Side-chain swaps in a minibinder against an SDR family oxidoreductase

The target was an SDR family NAD(P)-dependent oxidoreductase from Alphaproteobacteria.

Target sequence: MSLFDLSGKVAVITGSSRGIGKAIAERMAEHGAKVVISSRKQDACDAVAKSINDAHGAGTALALAANISSKDDLKRLAQEATEKFGKIDALVCNAASNPYYGPQAGINDDQFRKILDNNIVANHWLISEVVPQMIKRKDGSITIVSSIGGLKGSTVIGAYC

Starting binder sequence: SSYVRIVDVEADDDNVTVTLIDSDGNTLTVTIPLPDGDEPNKTVAELGDVEIKIMVFKDEDGNLTLLVLPFPKHHHHH

The predicted pose of the binder on its target:
């Protein structure tokens, strides 16, 4: 059996109703974690949470829709996740907003700034809601997901001890 | 302090190699085989006071995603 064990851990994964965020949540649940599935649409989150609960037992996943562009939504996400599971051990920031897809030369400075602002600001808001409990508990993990090509040289990933 | 930073990520046809640095300047290089199927490859490593759980995912387009989960090592009761 793998040393990779997440039993007793509670994870919040943003952008987890599809794609890589869903895969992360599924694999974390497979290794014993409780997981909070979050994206903009509650019904999409419900579907993923149901699938995880069917596979790994009732109470494994909780669906909590949140708009990463809304500070109030992110506050509620952290609060309700903590209320349901008692804590948040791992925050996996995967949600992104990229409102423009065009030719590579077609992204203007304003579009680029919006992409950076949404990803940076939303991660900051959610991290700020979760860090206090991690500090009090002296335990926790925060990960910001990026493609391999985007991980060059500057990504900070923390454990609070 | 207890944080871990990714300094370098390299991939070839067979492996992803990740170099991590902690807040004390200690480094760790970890090589993980690329996933062969839908299951991510996984490993556990240690750097200073931090246990690091790593998964490598490969999507249908061949894009790689690295999940690095640093947790404090176990501590004993006082």
């Amino acid at each position: 059996m793998s040393l990779f064990d997440l039993s007793g851990k509670v994870a919040v994964i943003t952008g987890s109703s599809r794609g890589i965020g869903k895969a992360i949540a599924e694999r974390m649940a497979e290794h014993g974690a409780k997981v909070v599935i979050s994206s903009r649409k509650q019904d999409a989150c419900d579907a993923v949470a149901k699938s995880i609960n069917d596979a790994h037992g009732a109470g494994t996943a909780l669906a909590l829709a949140a708009n990463i562009s809304s500070k109030d939504d992110l506050k509620r996400l952290a609060q309700e996740a903590t209320e349901k599971f008692g804590k948040i051990d791992a925050l996996v920031c995967n949600a992104a907003s990229n409102p423009y897809y065009g030719p590579q030369a077609g992204i203007n400075d304003d579009q680029f700034r919006k992409i950076l602002d949404n990803n940076i600001v939303a991660n900051h808001w959610l991290i700020s809601e979760v860090v206090p409990q991690m500090i009090k508990r002296k335990d926790g993990s925060i990960t910001i997901v990026s493609s391999i090509g985007g991980l060059k040289g500057s990504t900070v990933i923390g454990a609070y001890c | 302090s207890s944080y871990v930073r990714i300094v370098d990520v390299e991939a070839d046809d067979d492996n992803v190699t990740v170099t991590l640095i902690d807040s004390d300047g200690n480094t760790l290089t970890v090589t993980i085989p690329l996933p062969d199927g839908d299951e991510p490859n996984k490993t556990v490593a240690e750097l200073g006071d931090v246990e690091i759980k790593i998964m490598v995912f490969k999507d249908e387009d061949g894009n790689l995603t690295l999940l690095v989960l640093p947790f404090p090592k176990h501590h004993h009761h006082h």

All structures and effects on binding below were computed predictions, plausible guesses rather than measurements.

The first variant combined V44R, M55F and F57L. Binder V44 had touched target L3 and F4, M55 target F4 and R27, and F57 the target's helical I20, A23, I24 and R27. With these swaps introduced, predicted affinity fell sharply. R44 formed a salt bridge with target D5, F55 moved to target L6 and H31, and L57 kept only R27. The binder shifted, so the loss may have reflected a general misfit.

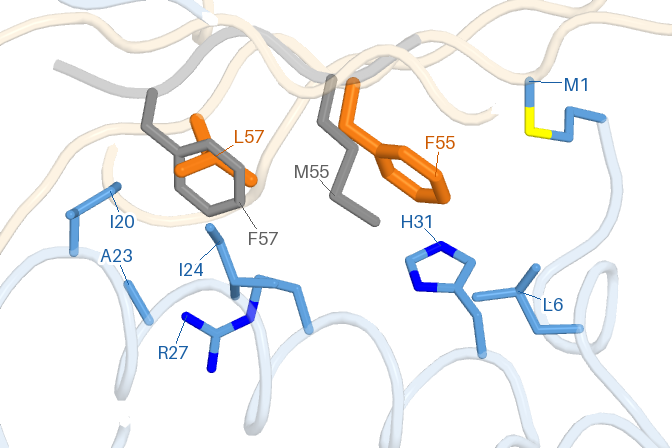
F57L and M55F near target L6, R27 and H31, with old side chains gray, new ones orange and target residues blue. In every panel, a dashed line is a polar contact in that particular model; some don't hold up in repeat predictions, and the text doesn't count them.

Next came L67Y and F71I, on one binder strand. L67 had rested against target I24, V92 and T143, and F71 against target K9, D89, A90 and S141. Against the working design, still the starting sequence, this variant was predicted to bind far more weakly. It could not be placed reliably. Tyrosine may have crowded its site, or isoleucine lacked the ring's reach.

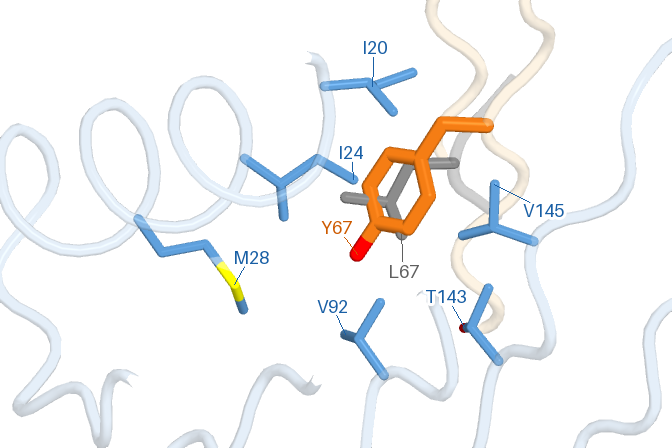
L67Y near target I24, V92 and T143.

M55W and L67T changed the methionine lying against target F4 and R27 and that same leucine. Together, they appeared to strongly disfavor predicted binding. No dependable arrangement emerged, but threonine, being shorter and polar, plausibly suited the leucine's greasy surroundings poorly.

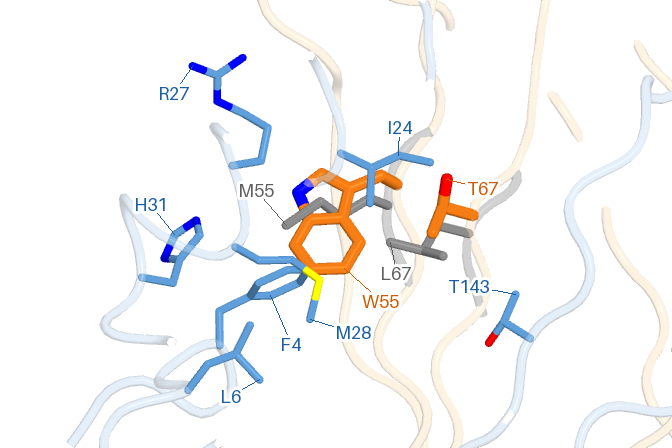
M55W and L67T near target F4, I24, R27 and T143.

The binder was then altered by K53W and I54H. K53 had touched target F4 and hydrogen-bonded to the backbone of target D5, while I54 only grazed F4. The modelled grip loosened greatly, and the binder's position became uncertain. Tryptophan could hardly copy lysine's flexible reach to the backbone, though histidine may also have contributed.

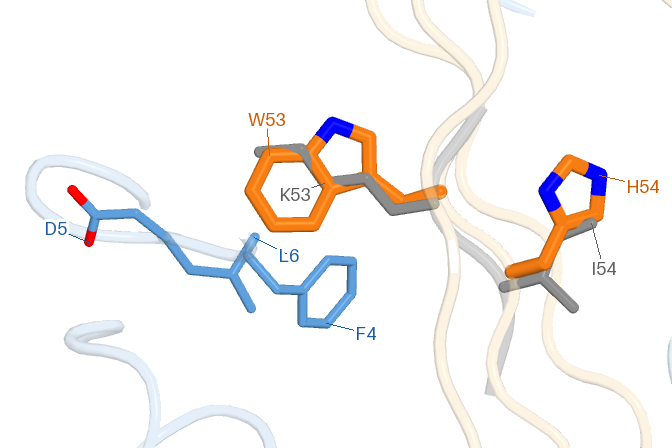
K53W and I54H near target F4, D5 and L6.

K53W was also paired with V4L, where the binder's backbone had bonded to that of target I157. Predicted affinity after these swaps was reduced. W53 lay against target F4, D5 and L6, and L4 merely brushed target I157 and G158. Both positions lost their hydrogen bonds, which the added packing apparently did not repay.

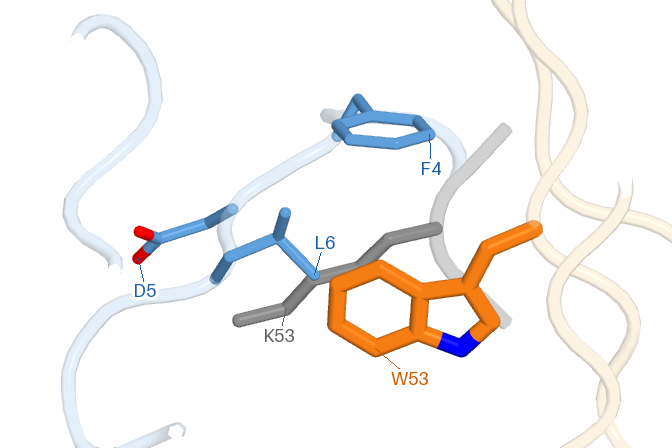
K53W beside target F4, D5 and L6.

K42V and K53E replaced two binder lysines, one against target F4 and H31, the other reaching target F4 and D5. With these swaps, computed affinity fell. Both new residues touched only F4. Glutamate cannot donate lysine's hydrogen bond to a backbone carbonyl, a likely part of the cost.

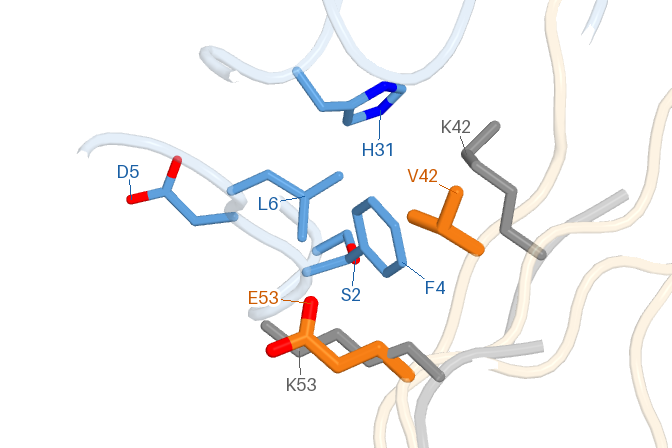
K53E and K42V near target F4, D5 and H31.

P40I and V44F changed a loop proline on target R27 and the valine on target L3 and F4. Once they were introduced, predicted affinity dropped. I40 added target H31, and F44 kept the same partners, but binder F57 lost target I20. The extra bulk may have disturbed packing elsewhere.

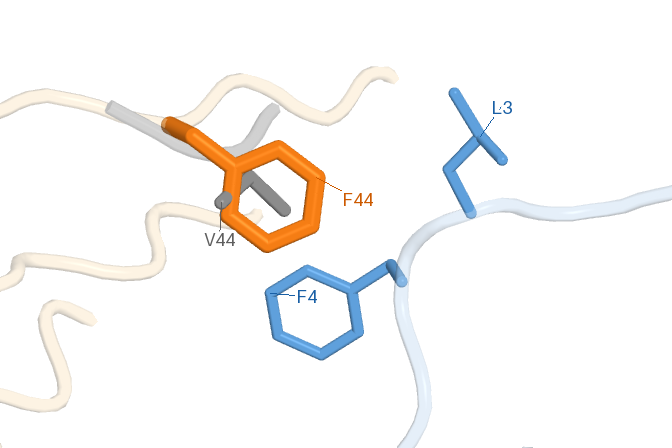
V44F beside target L3 and F4.

V50D, M55D and F57H replaced a valine touching target A159 and the two residues covering target F4 and the helix around R27. Compared with the working design, this variant was expected to bind much more weakly. Its placement was unresolved. Putting charged and polar groups on largely nonpolar surfaces probably cost too much lost hydration.

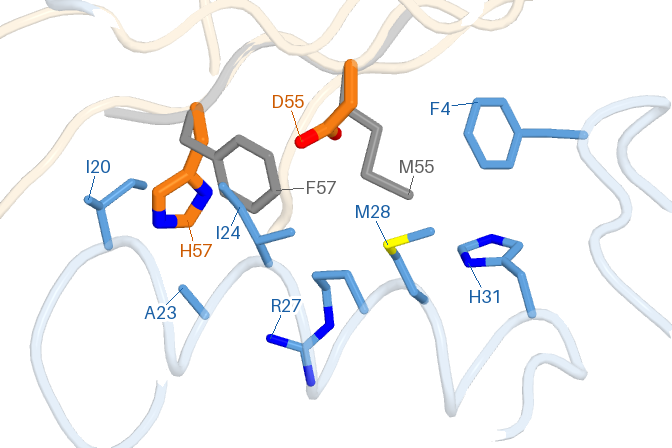
F57H and M55D, laid onto the earlier design's pose, near target F4, I24 and R27.

S2N and L64V followed. Binder S2 had made a backbone hydrogen bond with target A159, and L64 both touched target I148 and bonded to its backbone. As a pair, the swaps appeared to favor predicted binding, and both entered the working design. N2 lay against target Y160, and V64 preserved both I148 contacts. Binder L67 gained target M28 and binder L69 gained target L6, suggesting that their strand sat more snugly.

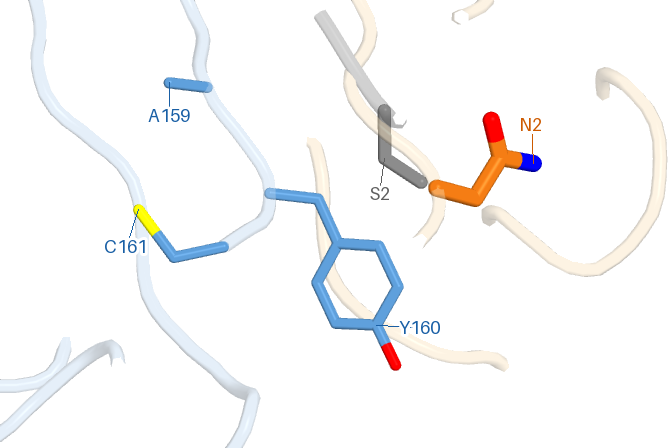
S2N near target A159, Y160 and C161.

This binder was altered by F57L, T65G and P70V. F57 had covered the target helix from I20 to R27, T65 touched target I20, and P70 touched target G158. The predicted grip tightened, and all three swaps were carried forward. L57 kept target A23, I24 and R27, G65 made little contact, and binder D59 settled onto target G19 and I20. V70 gained a backbone hydrogen bond to target S141, perhaps because valine has the amide hydrogen that proline lacks. The smaller residues may also have let the helix approach, but no swap was tested alone.

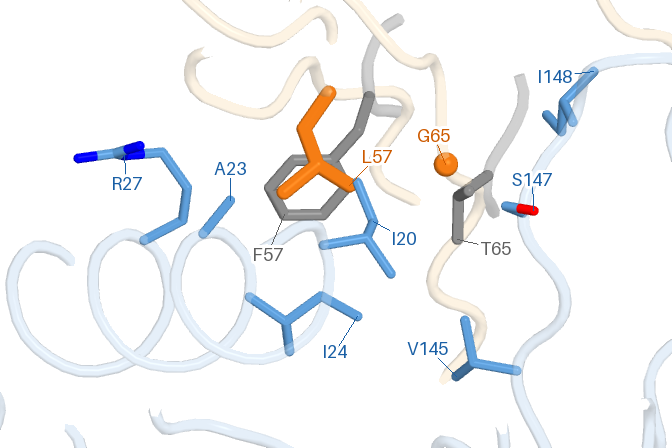
F57L and T65G near target I20, A23, I24, R27 and I148.

R5Y, V44L and L67W came next. Binder R5 had grazed target V156, V44 touched target L3 and F4, and L67 touched target I24 and M28. Computed affinity afterward was greatly reduced. Y5 skimmed target T155, L44 kept its partners, and W67 added target F4. However, binder E60 lost its salt bridge to target K22, and binder K42 lost target H31. The bulky tryptophan may have pushed the surfaces out of alignment.

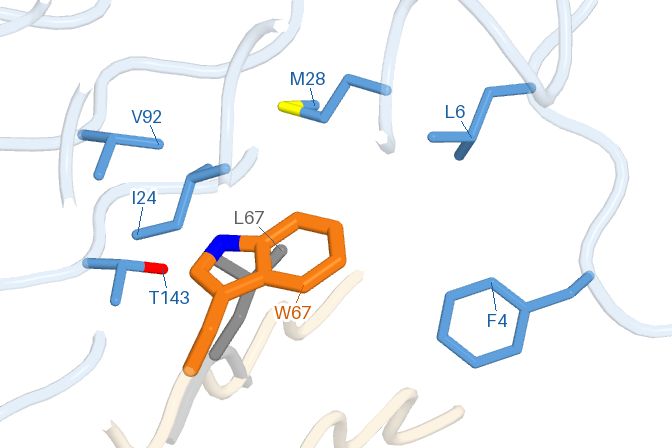
L67W near target F4, I24 and M28.

R5N and V9F changed strand residues in light contact with target V156 and L151, respectively. With these swaps, predicted affinity stayed about where it was, and neither was kept. N5 remained marginal, while F9 reached target L151 and G153. Extra packing there seemed to count for little.

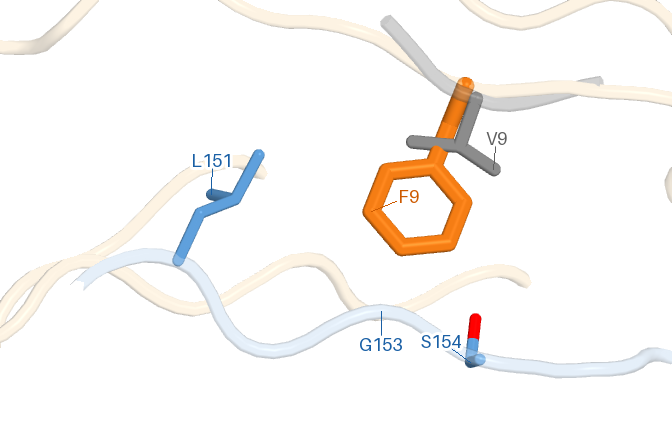
V9F near target L151, G153 and S154.

A11E and E60D changed an alanine without lasting target contact and the loop glutamate paired with target K22. With both introduced, modelled affinity held roughly steady, and the working design stood. E11 found no regular partner, and D60 retained the salt bridge, suggesting that charge mattered more than length.

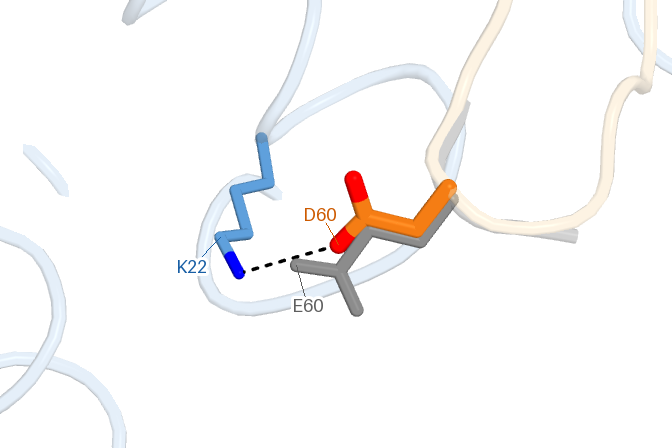
E60D beside target K22.

D59G, E60N and L69V were tried together. D59 had rested on target G19 and I20, E60 paired with target K22, and L69 touched target L6 and M28. Relative to the working design, this variant was predicted to bind far more weakly. All three new residues made only glancing contact. Lost packing and lost charge were both plausible causes.

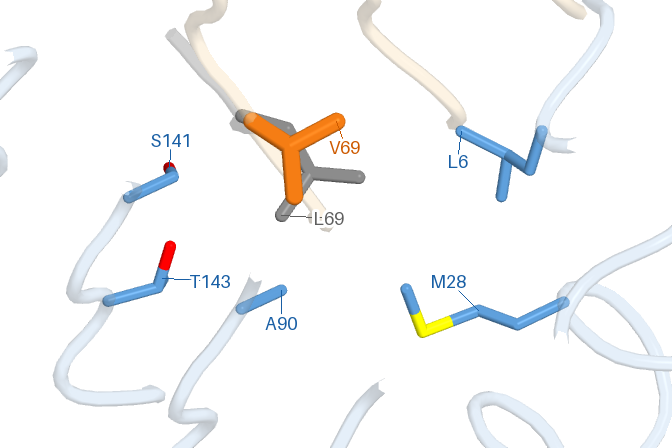
L69V near target L6, M28 and A90.

The binder was next altered by V7R, P40V and D59G. V7 had no consistent partner, P40 touched target R27, and D59 lay on target G19 and I20. The computed grip loosened markedly. R7 stayed unengaged and V40 kept R27, but G59 only skimmed the helix. D59G, shared with the previous variant, was the natural suspect, since glycine removes packing and can loosen a strand, but it was never isolated.

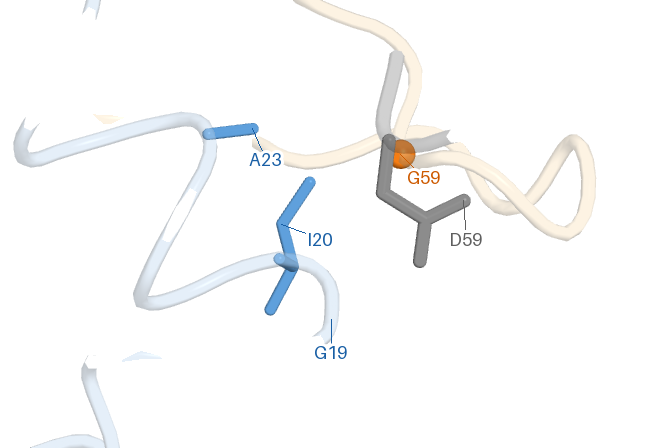
D59G near target G19, I20 and A23.

T29V and E60D changed a strand threonine without steady target contact and, again, the partner of target K22. Predicted affinity after these swaps was essentially unchanged, and neither was adopted. V29 found no partner either. D60 held the salt bridge, which apparently sufficed despite the nearby negative charge of target E26.

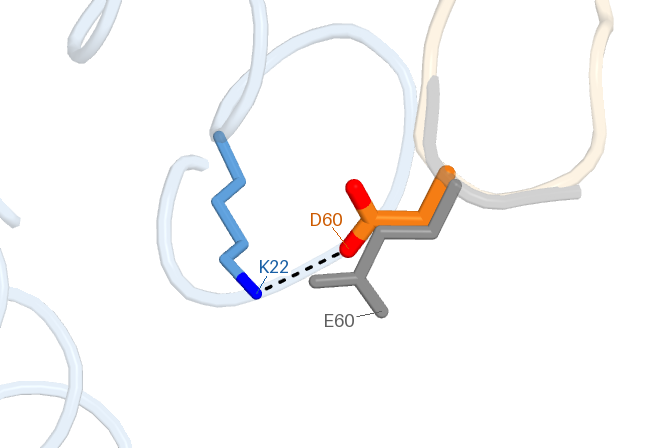
E60D with target K22.

The best design overall carried S2N, F57L, L64V, T65G and P70V. It had a confidently modelled interface and was predicted to bind far better than the start.

Final binder sequence: SNYVRIVDVEADDDNVTVTLIDSDGNTLTVTIPLPDGDEPNKTVAELGDVEIKIMVLKDEDGNVGLLVLVFPKHHHHH

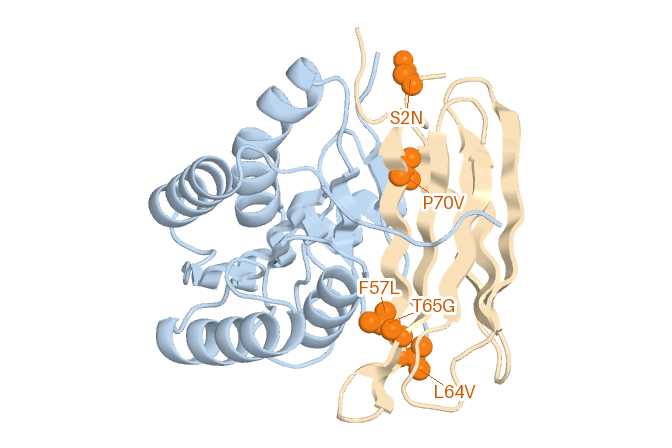
The whole final complex, with the target pale blue, the binder pale orange and side chains that differ from the start as orange spheres.

For this target, the predictions favored medium-sized nonpolar side chains at binder positions 55, 57, 67 and 69, covering target F4, L6 and the helix from A23 to M28. Around these, they favored binder V44 on target L3 and F4, V64 on target I148, the F71 ring near target K9 and D89, and backbone hydrogen bonds from binder V68 and V70 to target T143 and S141. The preferred polar residues were binder K42 and K53, bonding to target H31 and the D5 backbone, binder D59 against target G19 and I20, and either acid at position 60 facing target K22.

The predictions disfavored variants with larger aromatics at binder positions 44, 53, 55 or 67, polar groups on the nonpolar patch, or trimmed side chains at 59 and 69. Because every variant combined swaps, these preferences for individual positions remained inferences.